# Editing a nanobody against FliW

The target was flagellar assembly factor FliW from Nautiliaceae: MKFLVKKPIPGFENISEVELQKIDDTFAILKDTDGNVLFTLVNPFILRNDYDFEVPADIKVLLDLNENSDIEVYSNVVMKEPITEAIVNFKAPFIFNKSNNTMAQVILENEGYLKIGDFVKE

The starting nanobody, numbered sequentially rather than by antibody convention: QLQLVESGGGLVQAGGSLRLSCTASGSTSLMGWFRQGPGKEREFVAVILFIGDRTYYVDSVKGRFTISRDNAKNTLYLQMNSLKSEDTAVYYCAATALGSETQLAYWGKGTRVTVSS

The predicted pose of the binder on its target:
């Protein structure tokens, strides 16, 4: 599924269109249309039960979000061996509005990068 | 700087099989196959993540193509069975480096597959 980038992605400001490919309930892939980047994405809500945020007002406007919008949220993951060392970017999730094929990356002030292994604490 | 080398392309009769290989110069996170048919844009075929059997296929190849990887050899495979003329394309290997934060995609030069009727 292709999405228009409504806010320049930090470090990738020349990307205007992306393609999202869901792999399973946990992972997805994000590709720019020129083939310069591939992101491995993960569903952050599956990884952290306490992960929650209010979408900032500027992002709501950019994506034309309303109560009927079909949205998906993913975080970038840097894969490592072992998988418990992989790092998830909870600070800057991607928001996809499937109702109008728009997307943006959000910066959350109270979130950060965490290792996957840190979620398996008792 | 990840380098990818594809092999295994060729000419095959419809209904036949081919196995493509792609060897990477280092450890990879995501690896996948894309293809570009005559007069078409490059399209997604299949992807495999570093861990587990986490694979995905475009609908047109499901049940006919199998992606796999050997992490010890940094090698990606695509077993293509029941080939159709619509599978004729240049097949490209793509990968990201394991542990890299740059998200840069690396591409091979491609290997040509021609399926004759």
């Amino acid at each position: 599924m292709k999405f228009l980038v409504k806010k320049p992605i930090p470090g990738f400001e020349n990307i205007s269109e992306v393609e999202l490919q869901k792999i399973d309930d946990t992972f997805a892939i994000l590709k720019d249309t020129d083939g310069n980047v591939l992101f491995t994405l993960v569903n952050p809500f599956i990884l952290r039960n306490d992960y929650d945020f209010e979408v900032p007002a500027d992002i709501k406007v950019l994506l034309d979000l309303n109560e009927n919008s079909d949205i998906e949220v993913y975080s970038n993951v840097v894969m490592k061996e072992p998988i418990t060392e992989a790092i998830v970017n909870f600070k800057a999730p991607f928001i996809f509005n499937k109702s109008n094929n728009t997307m943006a990356q959000v910066i959350l002030e109270n979130e950060g990068y965490l290792k996957i292994g840190d979620f398996v604490k008792e | 700087q990840l380098q990818l080398v594809e092999s295994g392309g060729g000419l095959v009769q419809a209904g036949g099989s081919l196995r493509l290989s792609c060897t990477a110069s280092g450890s990879t996170s995501l690896m996948g196959w894309f293809r570009q048919g005559p007069g078409k844009e490059r399209e997604f075929v299949a992807v495999i993540l570093f861990i587990g059997d986490r694979t995905y296929y475009v609908d047109s190849v499901k049940g006919r193509f199998t992606i796999s990887r050997d992490n010890a050899k940094n090698t990606l495979y695509l077993q293509m069975n029941s080939l159709k003329s619509e599978d004729t394309a240049v097949y490209y290997c793509a990968a990201t480096a394991l542990g890299s934060e740059t998200q840069l995609a690396y591409w091979g030069k491609g290997t040509r597959v021609t399926v004759s009727s």

All structures and binding effects described here were computed, and none was measured.

## Design 1: arginine 54 to methionine

This variant was predicted to bind worse than the starting design, which remained the incumbent. In the binder's CDR2 loop, Arg54 had formed a salt bridge with target Asp24 and leaned against target Phe27. Methionine kept only the ring contact, so the missing charge probably explained the loss, although binder Leu30 also slipped off target Leu38.

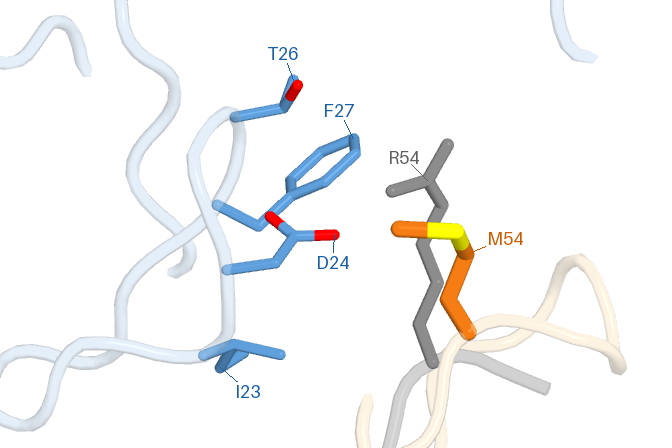
Arginine 54 to methionine beside target Asp24 and Phe27, with the old side chain gray, the new one orange and target residues blue. Here and below, any dashes link polar atoms that lie close in one sampled model; the discussion ignores those that don't recur across predictions.

## Design 2: isoleucine 51 to valine, alanine 105 to glutamine

Against FliW, this form was expected to perform far worse than the incumbent, and no reliable pose emerged. Binder Ile51 had nestled among target Phe27, Met79 and Ile83, while Ala105 in CDR3 lay against target Val37 and Leu38. Valine may have underfilled its hydrophobic site, or glutamine crowded its neighbors.

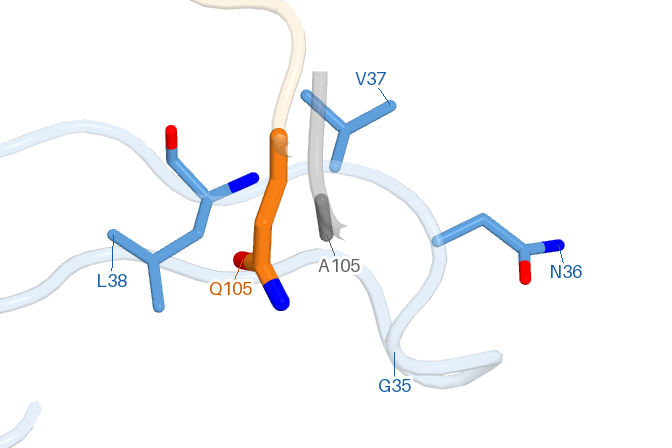
Alanine 105 to glutamine near target Asn36, Val37 and Leu38.

## Design 3: glutamine 103 to methionine

The model said this edit left the interface about as strong, and the incumbent stayed. Like glutamine, methionine touched target Phe12 and Phe39 and kept a backbone hydrogen bond with target Leu38. It also reached target Asn76, a gain perhaps offset by binder Ile51 parting from target Phe27.

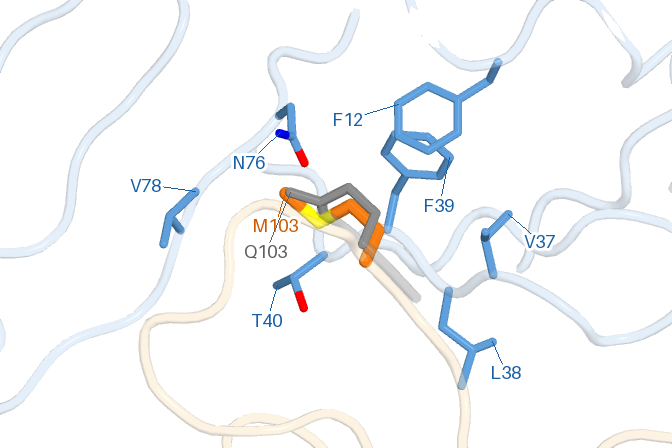
Glutamine 103 to methionine among target Phe12, Phe39 and Asn76.

## Design 4: leucine 30 to glycine, leucine 49 to phenylalanine, arginine 54 to lysine, threonine 96 to leucine

Modeling suggested that the binder lost much of its affinity, with no dependable placement on FliW. Leu30 in CDR1 had covered target Ile29 and Leu38, and binder Leu49 had fitted against target Ile23, Phe27 and Thr40. Stripping one side chain and enlarging another could have spoiled this packing on the target's strands, but the other edits were equally open to blame.

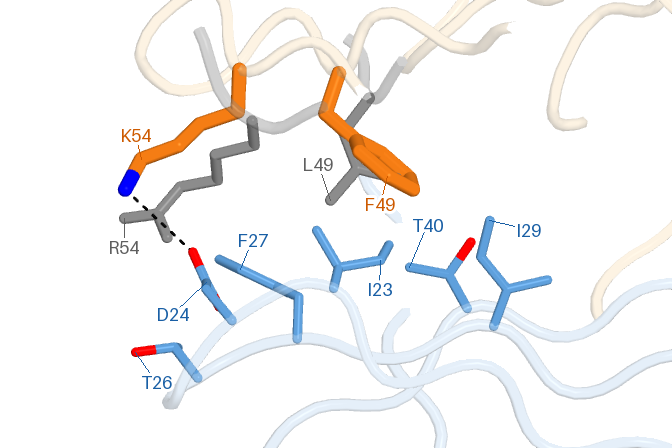
Leucine 49 to phenylalanine and arginine 54 to lysine near target Ile23, Asp24 and Phe27.

## Design 5: leucine 30 to phenylalanine, valine 47 to tryptophan

Here the prediction was much poorer binding. Binder Leu30 and the framework residue Val47 had both rested on target Ile29, with Val47 also meeting target Ile23. The aromatic replacements may have been too bulky, though there was no trustworthy pose to inspect.

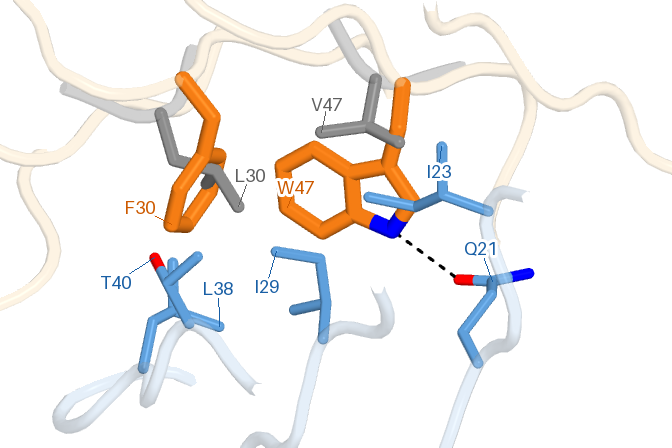
Leucine 30 to phenylalanine and valine 47 to tryptophan near target Ile23, Ile29 and Leu38.

## Design 6: arginine 54 to methionine, glycine 99 to valine

This pair fell far below the incumbent in the calculation and could not be docked convincingly. Methionine again removed the charge facing target Asp24. Binder Gly99 had bonded backbone to backbone with target Met79, and branched valine may have added to the damage by restricting that loop's shape.

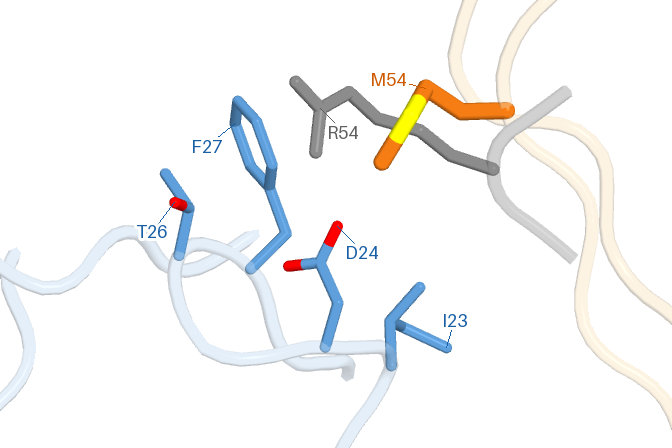
Arginine 54 to methionine near target Asp24 and Phe27.

## Design 7: glutamine 103 to histidine

According to the model, histidine strengthened the interface, and this design became the incumbent. His103 preserved the backbone bond to target Leu38 and the packing against target Phe39, and added a hydrogen bond to target Asn76. Methionine had merely touched that asparagine, so a ring able to both pack and hydrogen-bond seemed the better match.

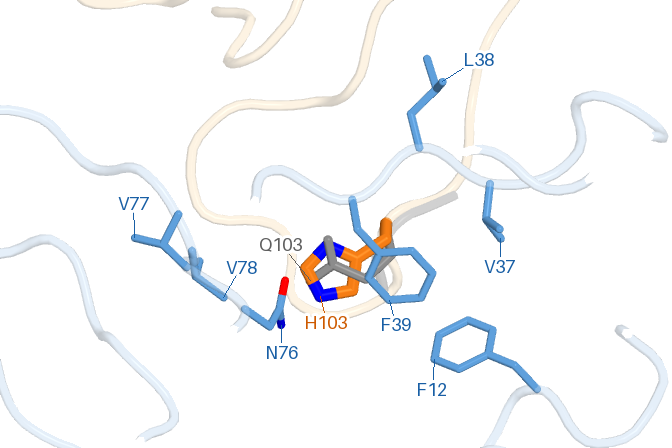
Glutamine 103 to histidine beside target Leu38, Phe39 and Asn76.

## Design 8: leucine 98 to glutamate, histidine 103 to isoleucine

With these edits, the binder's computed affinity dropped sharply and its pose became uncertain. Leu98 in CDR3 had lain against target Met79 and Lys80. Glutamate probably suited that nonpolar contact poorly despite the nearby lysine, while isoleucine's side chain could not hydrogen-bond to target Asn76.

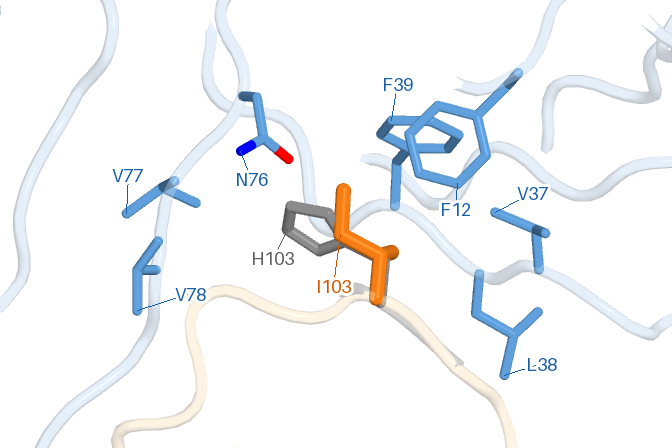
Histidine 103 to isoleucine near target Phe12, Phe39 and Asn76.

## Design 9: leucine 30 to threonine, phenylalanine 50 to arginine

This variant was predicted to bind better, and both edits joined His103 in the incumbent. Thr30 gave up target Ile29 but kept Leu38 and gained a hydrogen bond to target Thr40. Where Phe50 had only leaned on target Glu81, Arg50 formed a salt bridge. Together, these polar pairings apparently outweighed losing binder Tyr56's hydrogen bond to target Gln21 and binder Ala105's contact with target Leu38.

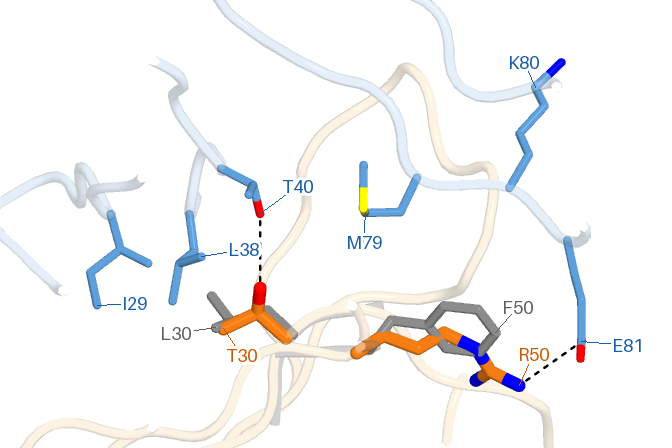
Leucine 30 to threonine and phenylalanine 50 to arginine with target Leu38, Thr40 and Glu81.

## Design 10: threonine 55 to methionine, glycine 99 to valine, histidine 103 to serine, alanine 105 to valine

Against the target, this form was expected to do far worse than the incumbent, and it yielded no credible complex. Binder Thr55 had only grazed target Ile23, making the CDR3 edits likelier causes. Serine removed the ring lying against target Phe12 and Phe39, and the valines may have disturbed backbone bonds to target Met79 and Asn36.

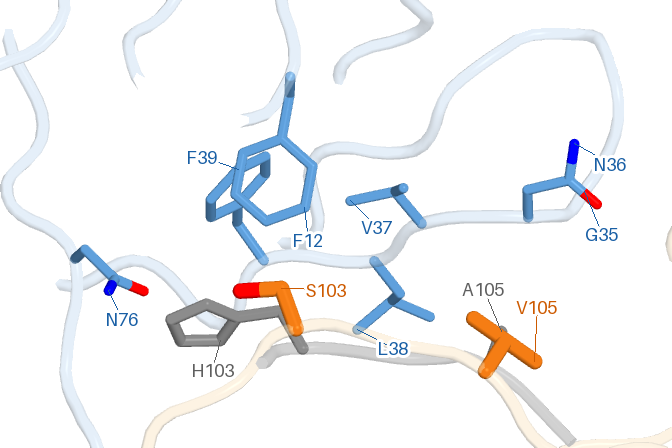
Histidine 103 to serine and alanine 105 to valine near target Phe12, Asn36 and Phe39.

## Design 11: threonine 30 to leucine, aspartate 53 to glycine, threonine 96 to lysine, histidine 103 to glutamine

The model indicated a greatly weakened interface. Reverting binder positions 30 and 103 removed the hydrogen bonds to target Thr40 and Asn76, a plausible source of the loss. Lys96 gained a bond to the backbone of target Leu38 without rescuing the design, and position 53 made no consistent contact before or after.

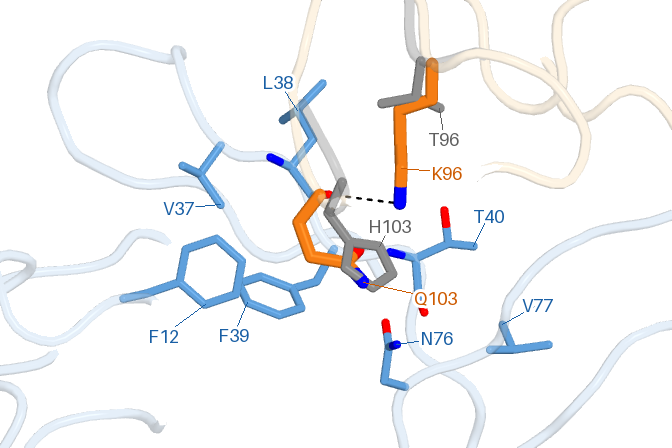
Histidine 103 to glutamine and threonine 96 to lysine near target Leu38, Thr40 and Asn76.

## Design 12: threonine 96 to glutamine, serine 100 to methionine, leucine 104 to threonine, alanine 105 to proline

Modeling suggested that the binder gained affinity, and all these CDR3 edits entered the incumbent. Thr96 had simply touched target Leu38, whereas the longer glutamine also hydrogen-bonded to its backbone and to target Thr40. Pro105, lacking an amide hydrogen, gave up the backbone bond to target Asn36 but settled against Gly35, Asn36 and Leu38. Binder positions 100 and 104 stayed peripheral.

Elsewhere, binder Phe34 shifted from target Lys31 to Asp34 and Gly35, and binder Glu41 came near the like-charged Asp34. Binder His103 and Trp107 lost their hydrogen bonds to target Asn76 and Gly35, respectively. Gln96 may have paid for these costs, but no edit was tested alone.

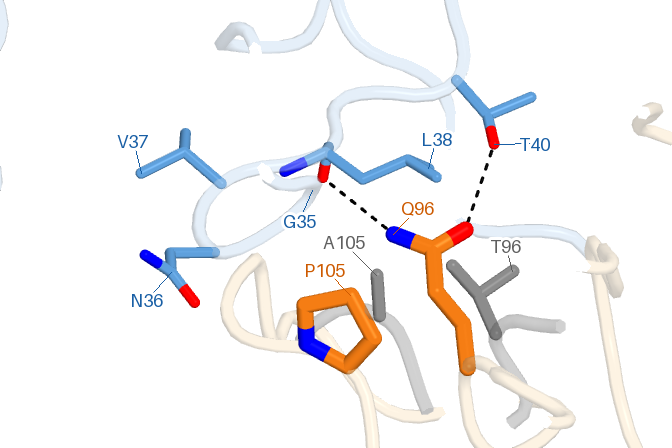
Alanine 105 to proline and threonine 96 to glutamine along target Gly35, Asn36, Leu38 and Thr40.

## Design 13: threonine 55 to phenylalanine, glutamine 96 to arginine, glutamate 101 to valine, proline 105 to histidine

The prediction for this variant was far weaker binding, without a well-defined pose. Arginine may have been too long to reproduce Gln96's bonds to target Leu38 and Thr40, and histidine too large for proline's place. Binder Glu101, which had rested on target Val78, changed too, so the cause stayed unresolved.

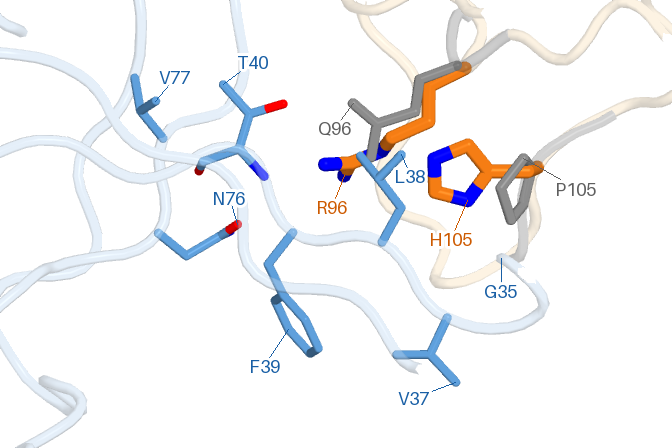
Proline 105 to histidine and glutamine 96 to arginine, overlaid on the earlier design's pose near target Gly35, Leu38 and Thr40.

## Design 14: serine 29 to arginine, tyrosine 56 to threonine, leucine 98 to aspartate, glycine 99 to aspartate

This form performed far worse than the incumbent in the model. Asp98 gained a salt bridge to target Lys80, and Thr56 a hydrogen bond to the backbone of target Lys22. However, binder positions 29, 98 and 99 all let go of target Met79, suggesting that the new polar contacts could not replace the packing and backbone pairing there.

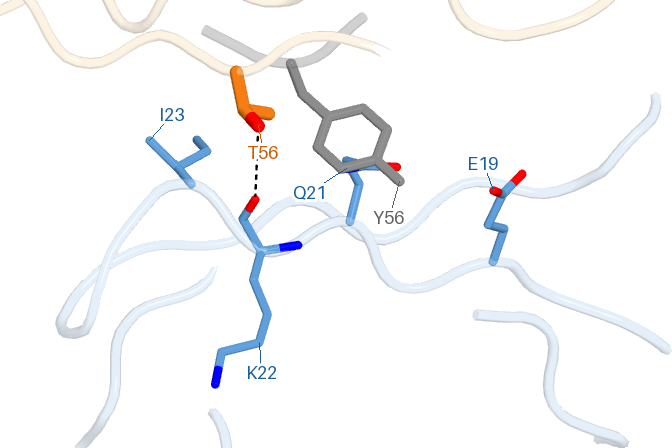
Tyrosine 56 to threonine beside target Gln21, Lys22 and Ile23.

## Design 15: threonine 30 to leucine

The model said this reversion severely weakened the interface. Leucine returned to target Ile29, abandoning Leu38 and the hydrogen bond to Thr40. Binder Leu49, Tyr56 and Gln96 also lost packing against target Ile29, Ile23 and Leu38, respectively. This lone edit showed Thr30's value in the incumbent, probably as a hydrogen-bond partner small enough to let its neighbors settle.

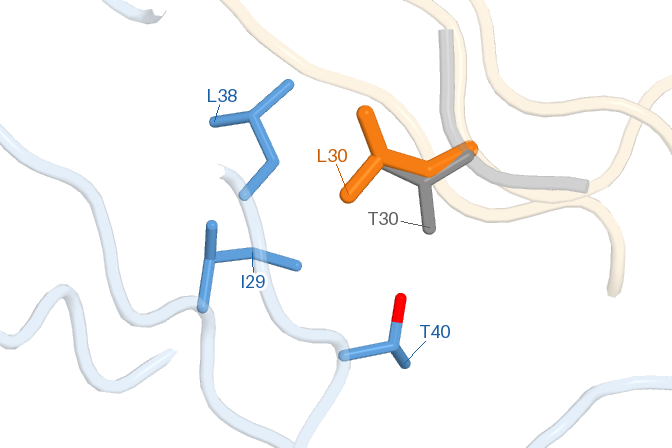
Threonine 30 to leucine among target Ile29, Leu38 and Thr40.

## Design 16: arginine 50 to glutamate, leucine 98 to valine

Modeling pointed to a large loss of affinity and left the binding mode undetermined. Glutamate presumably turned the attraction to target Glu81 into repulsion, and the shorter valine may have reached target Met79 and Lys80 less well.

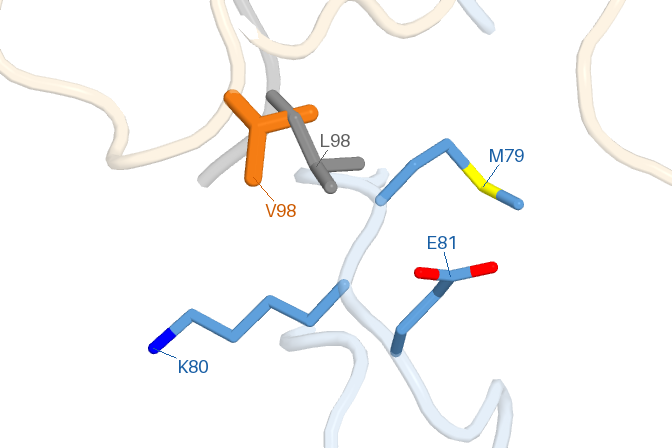
Leucine 98 to valine, overlaid on the earlier design's pose near target Met79, Lys80 and Glu81.

## The final design and what FliW wants

Design 12 was the best overall, predicted to bind far better than the start and with a confidently modeled interface. It carried Thr30, Arg50, Gln96, Met100, His103, Thr104 and Pro105.

Its sequence was: QLQLVESGGGLVQAGGSLRLSCTASGSTSTMGWFRQGPGKEREFVAVILRIGDRTYYVDSVKGRFTISRDNAKNTLYLQMNSLKSEDTAVYYCAAQALGMETHTPYWGKGTRVTVSS

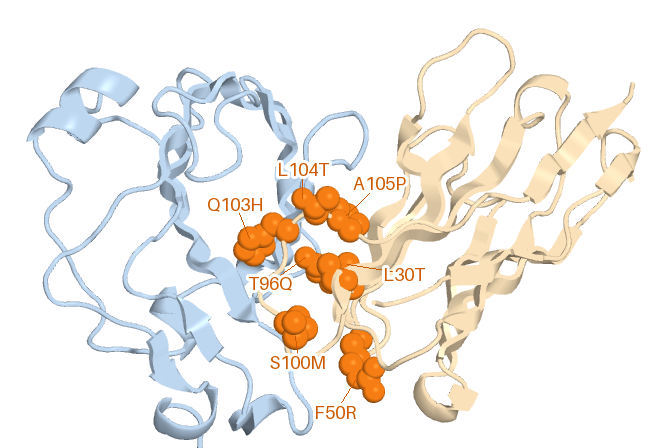
The whole final complex, with the target pale blue, the binder pale orange and side chains that differ from the start as orange spheres.

The predictions favored hydrophobic packing supported by well-matched polar groups. Binder Leu49 and Ile51 covered the patch around target Phe27, while Leu98 and Gly99 held target Met79 through side chain and backbone. Around target Leu38 and Thr40, the preferred design offered a small hydroxyl side chain at 30 and a longer amide at 96, with histidine at 103 against target Phe12 and Phe39. Arginines at 50 and 54 complemented target Glu81 and Asp24. Support for Arg50, Gln96 and Pro105 came only from combined edits.

The predictions most clearly disfavored removing the charge at 54 or restoring leucine at 30. Less certainly, since the edits came in groups, they argued against aromatic bulk at 30, 47 and 49, acidic residues at 50 and 98, and replacing Gly99.